Designing a minibinder for a YbaK domain protein

The target is a YbaK/aminoacyl-tRNA synthetase-associated domain-containing protein. Its binding site spans strands, helices and loops, mixing hydrophobic side chains with charged groups and exposed backbone.

Target sequence: MTTFDKITRLLDSRAVSFEVIEHPAEGRSDAISKIRGNKLSQAAKAMVLQVTGSTPDIRYVLAIVPGDCKVNFKNAAKLAGGKKASFAAPETAQALTGCPMGAVPPFSFNDELTLYVDKRLTGAGRVFFNAGELVRSVSLAADDYFSVIGHDRIADIAVPPAAE

Starting binder, 79 residues: SELLRRVEEAIILMRRLAIWYQDAENVVDFYLDLLTARPETARAAREVLRRLAREAPLPEDREFYREVLEEFERRVRAQ

Folding the sequences together gives this model.
């Protein structure tokens, strides 16, 4: 079962409406947002983080931030009960997610990869993301997305863009 | 030269991460914060970035390292 199938099954099981958007292969959040026609702030950008200094010594976080934000590594580390966060190596990220480059969606189907989603996406109206593939994206109402993943996953883990 | 080796490993890893993730800019930002934090690390990083910008085997890697070096120097000047 593909990651795309896991996502659509999950949303269907919760009776959530969503749209599938087919497009040319593109994994970069800014470029794909132009193709899809969404604001960058509506893109759910996925980063796999390694957190050290925790118990167990290493934990993995799937950090989701708006496409126009950067990850707040200090906040992510603290949230996961550790001291330091960094990007997980590509091989590790691929093994944890089962996804190719640029296609990691804002869902974790792996108990070893804890999902946290930045609170600023609650105001996006709709969220947009590559759904396990470079050629297919999904969008759904932000409220529905958060209802599906659980409100306990909401965190303050982004650094917003500088004003002006 | 253990510092130089570790810095080079970090910079090579940064390139691999920038290819893999959806936002290369966040990856580069994270690594440049680390590499510019202390003078000795920054000196080593400059040396490595200059070499990789000239000598990395693939043209796209040389371009990436050139762009990173430009941003590195901008940050160092801003300190």
């Amino acid at each position: 079962m593909t990651t795309f199938d896991k996502i659509t099954r999950l949303l269907d099981s919760r009776a959530v409406s969503f749209e599938v958007i087919e497009h040319p292969a593109e994994g970069r959040s800014d470029a794909i947002s132009k193709i899809r026609g969404n604001k960058l702030s509506q893109a759910a950008k996925a980063m796999v983080l390694q957190v050290t200094g925790s118990t167990p010594d290493i934990r993995y976080v799937l950090a989701i931030v708006p496409g126009d934000c950067k990850v707040n590594f200090k906040n992510a580390a603290k949230l996961a009960g550790g001291k330091k966060a960094s990007f997980a190596a590509p091989e590790t990220a691929q093994a944890l997610t089962g996804c190719p480059m640029g296609a990691v969606p804002p869902f974790s189907f792996n108990d070893e990869l804890t999902l946290y989603v930045d609170k600023r996406l609650t105001g996006a109206g709709r969220v947009f993301f590559n759904a396990g593939e470079l050629v297919r994206s999904v969008s759904l109402a932000a409220d529905d997305y958060f209802s599906v993943i659980g409100h306990d996953r909401i965190a303050d883990i982004a650094v917003p863009p500088a004003a002006e | 030269s253990e510092l130089l080796r570790r810095v080079e490993e970090a910079i090579i890893l940064m390139r691999r991460l920038a290819i893999w993730y959806q936002d290369a800019e966040n990856v580069v930002d994270f690594y440049l914060d680390l590499l510019t934090a202390r003078p000795e690390t920054a000196r080593a990083a400059r040396e490595v970035l200059r070499r990789l910008a000239r000598e990395a085997p693939l043209p796209e890697d040389r371009e990436f390292y050139r762009e990173v070096l430009e941003e590195f120097e901008r940050r160092v000047r801003a300190q």

All structures and binding outcomes here come from computation, not measurement. Each step makes one change to the reference, the best design so far, and only improvements are carried forward.

1. Problem: Is L17F, in the binder's first helix, likely to harm binding? Solution: Yes, it is likely harmful. Leucine lies against target F87, A89 and P90, whereas phenylalanine loses A89. Binder Y21 gains target M101, but binder W20 loses target V104. The ring may be too bulky for this patch.

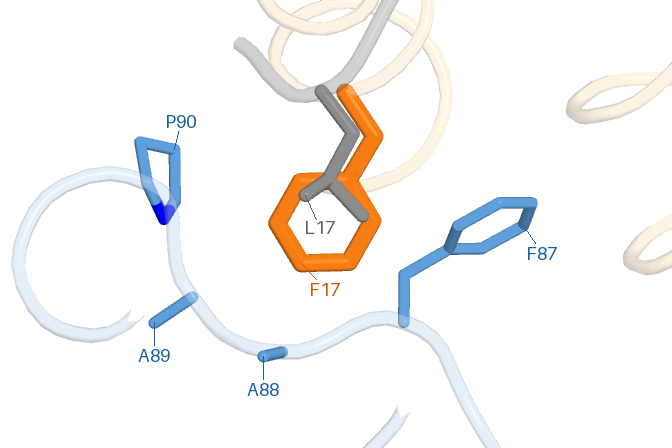
L17F beside target F87, A88, A89 and P90, with the old side chain gray, the new one orange and target residues blue. Throughout, dashed lines are the polar contacts of just the one model drawn; a bond that most other predictions lack is treated as absent in the text.

2. Problem: Predict the consequence of the loop change Q22G for target engagement. Solution: Probably little change. Glutamine rests against target G27, while glycine only grazes target R28. In this reference, the side chain seems to contribute little.

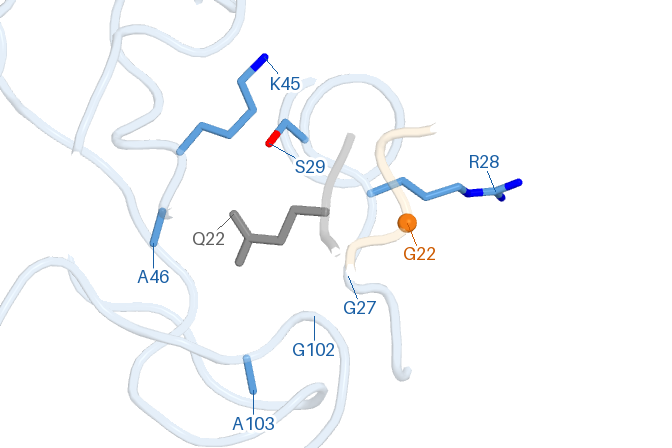
Q22G with target G27, R28, S29 and nearby residues.

3. Problem: Would A24W, in the second helix, make the binder better? Solution: Probably not; it looks unchanged. Neither residue keeps a steady hold on the target, so the large ring apparently adds no useful surface. Binder W20 loses target V104 without evident cost.

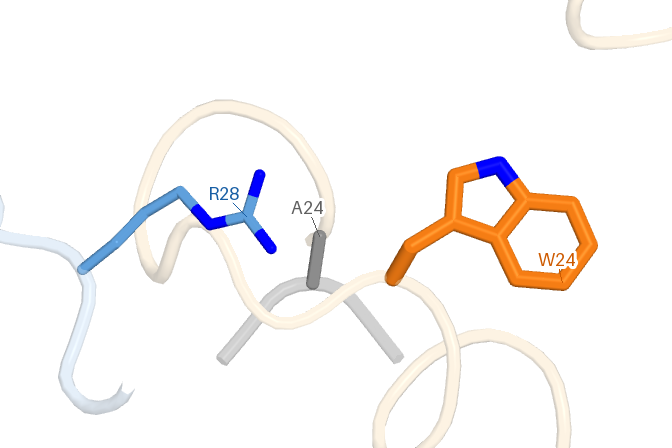
A24W near target R28.

4. Problem: Should we worry that V27I, in the second helix, might wreck binding? Solution: No, it is predicted to leave binding about the same. Both branched, hydrophobic residues sit against target F87, and the extra carbon finds no new partner.

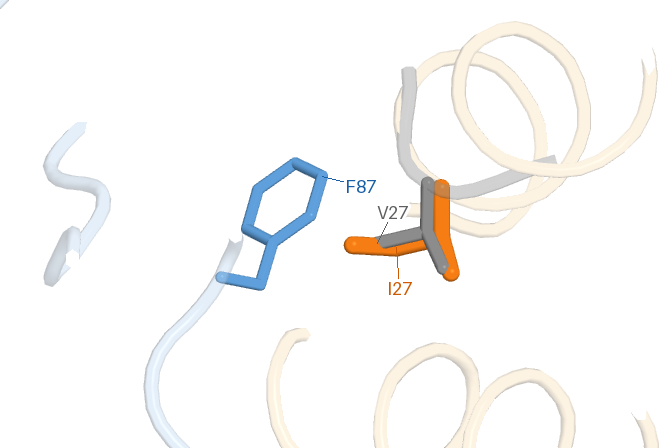
V27I beside target F87.

5. Problem: What does L17Y do to affinity for the target? Solution: It sharply lowers predicted affinity. Leucine meets target F87, A89 and P90, but the tyrosine variant cannot be placed reliably, leaving no new contacts to interpret. Together with L17F, this suggests that aromatic rings fit poorly here.

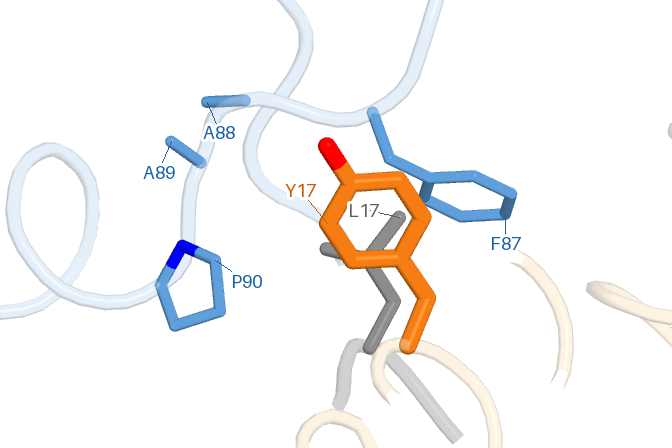
L17Y with target F87, A88, A89 and P90.

6. Problem: Is A18E, in the first helix, likely to harm binding? Solution: No, it is likely beneficial, and it enters the reference. Neither alanine nor glutamate contacts the target steadily, although binder N26 gains a hydrogen bond to the backbone of target C69. Direct contacts do not explain the gain.

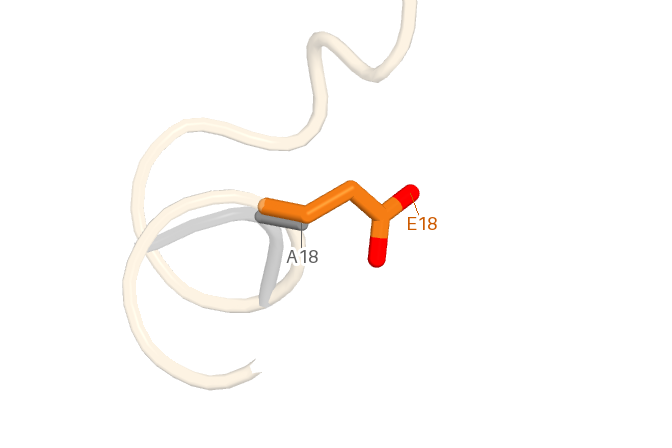
A18E, with no target residue close enough to draw.

7. Problem: Predict the consequence of F30H, in the second helix, for target engagement. Solution: Probably no real change. Histidine keeps phenylalanine's contacts with target F73 and F87 but loses target S86. Binder L17 also loses target A89, and binder N26 its new hydrogen bond. A flat ring against the two target aromatics may be enough.

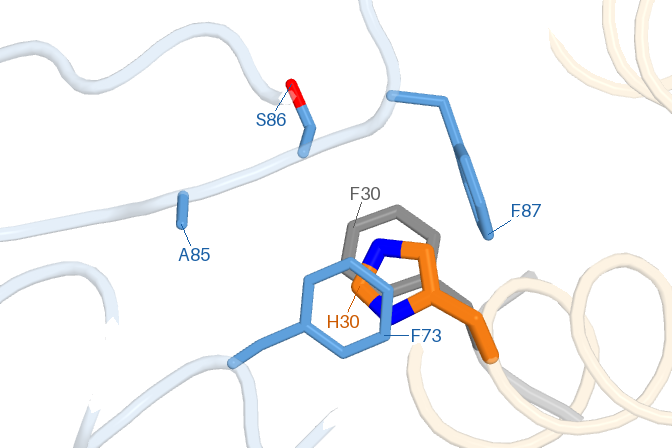
F30H beside target F73, A85, S86 and F87.

8. Problem: Would L13I, in the first helix, make the binder better? Solution: Probably not; it looks worse. Leucine just brushes target P90, and isoleucine has no lasting contact. So small a loss explains little, though isoleucine's branching next to the backbone may suit the helix less well.

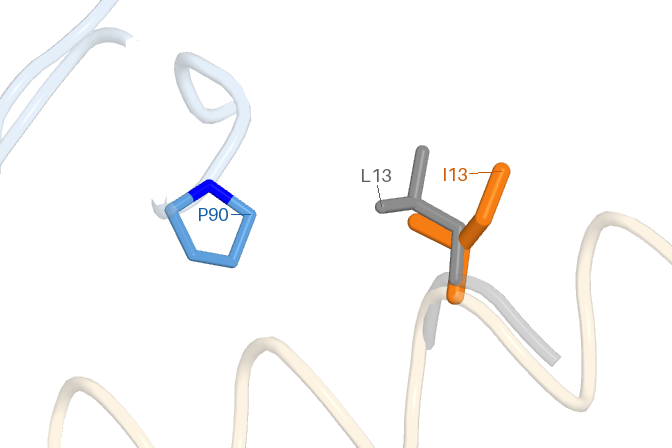
L13I near target P90.

9. Problem: Should we worry that the loop change Y21S might wreck binding? Solution: No, it is predicted to enhance binding, and it joins the reference. Tyrosine lies against target M47, V48 and F87 and hydrogen-bonds to the V48 backbone. Serine only skims target G27, R28, M47 and M101, and binder W20 loses target A93, Q94 and V104. However, binder E18 gains a salt bridge and a backbone hydrogen bond to target R28, while binder L13 reaches target A89. Removing the ring plausibly lets the binder settle differently, putting the earlier glutamate to work.

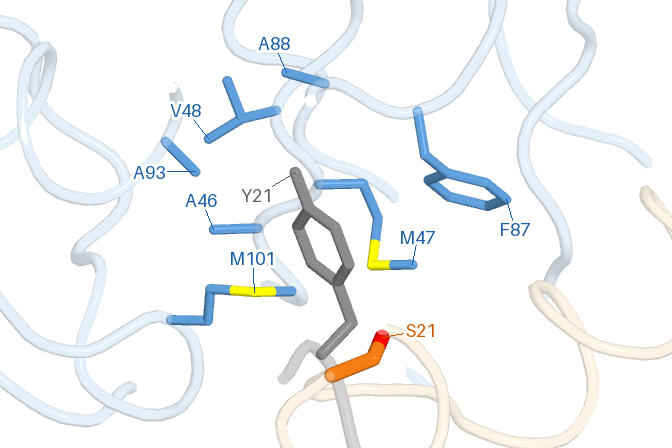
Y21S with target M47, V48, F87, M101 and their neighbours.

10. Problem: What does F30M do to affinity for the target? Solution: It greatly lowers predicted affinity. Methionine touches the same target residues, F73, S86 and F87. Elsewhere, binder Q22 gains contacts with target K45 and G102, while binder L13, A24 and D29 lose packing against target A89, R28 and K70, respectively. Since histidine is tolerated, a flexible chain may be a poor substitute for a rigid ring.

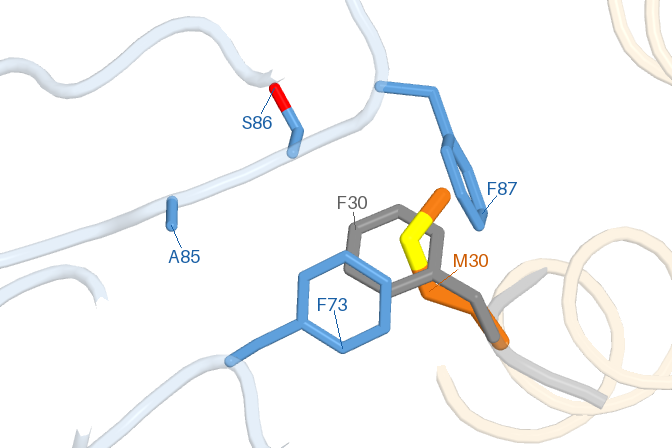
F30M beside target F73, A85, S86 and F87.

11. Problem: Is N26L, in the second helix, likely to harm binding? Solution: No, it is likely beneficial, and the reference takes it on. Asparagine touches target K70 and F87 and hydrogen-bonds to the backbone of target V71. Leucine instead nestles against target M47 and K70, and the backbone of binder S21 gains a hydrogen bond to target R28. Hydrophobic contact with the methionine, plus this bond, may outweigh the lost bond and some lost packing by binder D23, A24 and D29.

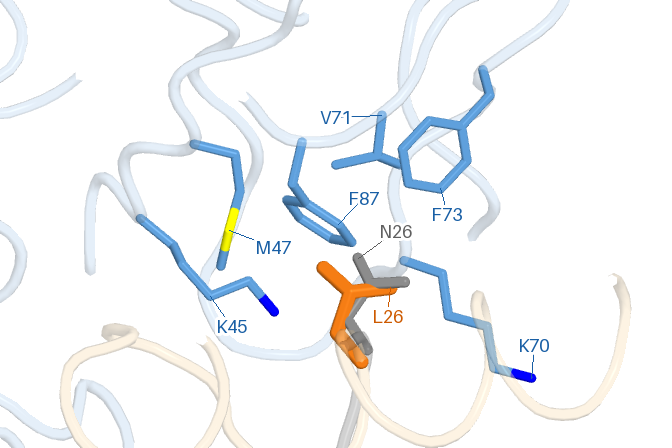
N26L among target K45, M47, K70, V71, F73 and F87.

12. Problem: Predict the consequence of V27Y for target engagement. Solution: Probably far weaker engagement. Valine rests on target F87, whereas tyrosine yields no trustworthy bound arrangement. Given the tolerance for isoleucine, the likely difficulty is fitting a much larger ring with a polar tip.

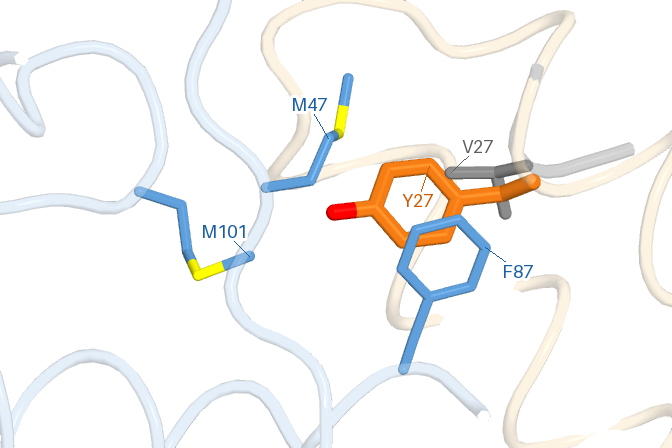
V27Y with target M47, F87 and M101.

13. Problem: Would F30H make the binder better, now that the reference has changed? Solution: Probably not; it again looks unchanged. Histidine keeps target F73, S86 and F87 and adds a hydrogen bond to S86, but binder W20 loses its backbone bond to target G102. The gain and loss may cancel.

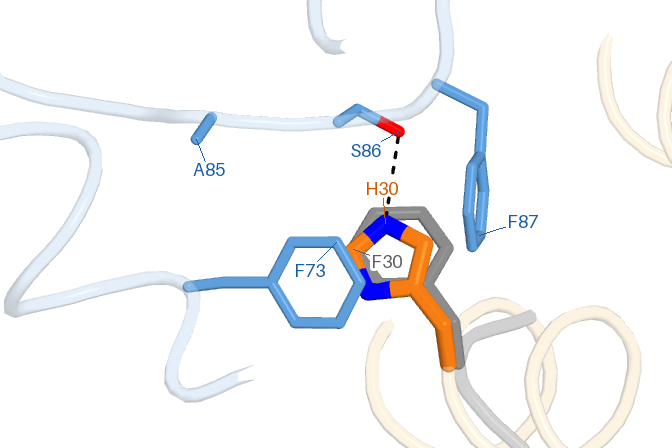
F30H with target F73, A85, S86 and F87.

14. Problem: Should we worry that Q22F might wreck binding? Solution: Yes, binding is predicted to worsen greatly. Glutamine does much more now than in step 2: it pairs backbone to backbone with target S29, hydrogen-bonds to the backbones of target A46, M101 and V104, and fits against target A46 and G102. Phenylalanine touches target M47, M101 and G102 but makes none of those bonds, and binder E18 loses its hold on target R28. A nonpolar ring apparently cannot replace this polar network.

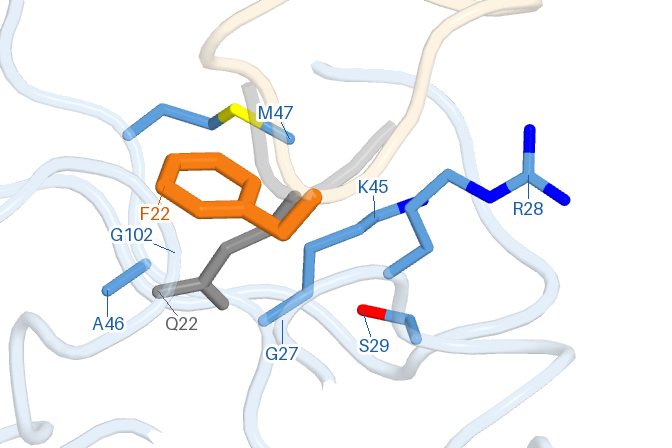
Q22F with target R28, S29, A46, M47, G102 and nearby residues.

15. Problem: What does Q22H do to affinity for the target? Solution: It lowers predicted affinity steeply. Histidine keeps the bonds to target S29 and V104 but trades those to target A46 and M101 for G27 and G102. Binder I19 also loses its backbone bond to target R28. Polarity alone seems insufficient; the reach and geometry of glutamine's amide probably matter.

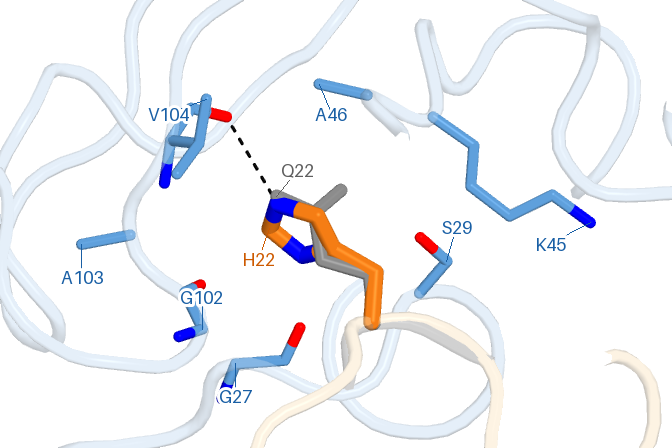
Q22H among target G27, S29, K45, A46, G102, A103 and V104.

16. Problem: Is the loop change D23I likely to harm binding? Solution: Yes, it is likely very harmful. Aspartate forms a salt bridge with target K45, which isoleucine exchanges for contact with target M47 and F87. Binder L13 and L17 lose target A89 and M101, respectively, and binder E18 loses its backbone bond to target R28. The charge pair may help position both the loop and the adjoining helix.

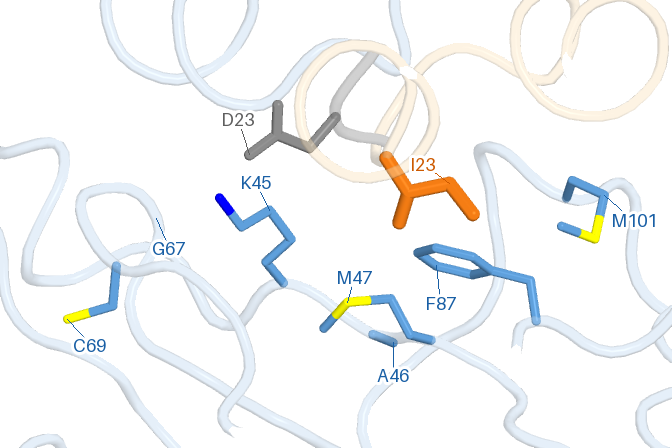
D23I with target K45, M47, F87, M101 and their neighbours.

The best design is A18E+Y21S+N26L. It is predicted to bind far better than the start, and its interface is modelled with confidence.

Final sequence: SELLRRVEEAIILMRRLEIWSQDAELVVDFYLDLLTARPETARAAREVLRRLAREAPLPEDREFYREVLEEFERRVRAQ

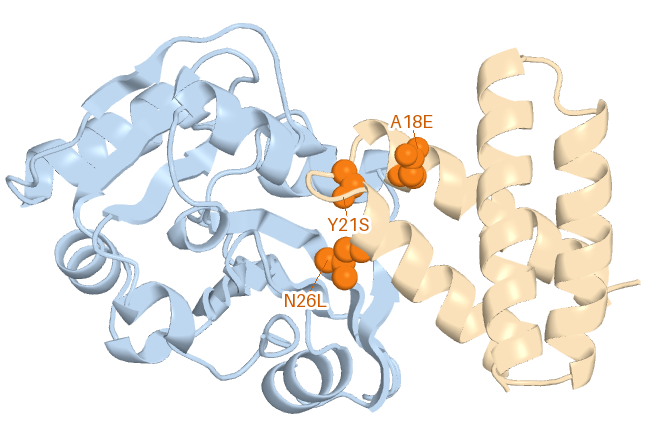
The whole final complex, with the target pale blue, the binder pale orange and side chains that differ from the start as orange spheres.

What does this target want from a binder? On the helices, the predictions favor aliphatic side chains: binder L17 against target F87, P90 and M101, binder L26 against target M47 and K70, and valine or isoleucine at binder position 27 against target F87. They also favor leucine over isoleucine at binder position 13, and a ring, phenylalanine or histidine, at position 30.

In and near the loop, they favor a small serine at binder position 21, a glutamine at 22 that bonds to the target's backbone, and acidic residues at 18 and 23 facing target R28 and K45. Binder R16 pairs with target E91, and binder W20 meets target M101 and G102, though neither position is tested.

The predictions argue against aromatic bulk at binder position 17, tyrosine at 27, methionine at 30, isoleucine in place of the charge at 23, and replacing binder Q22 once its hydrogen-bond network has formed.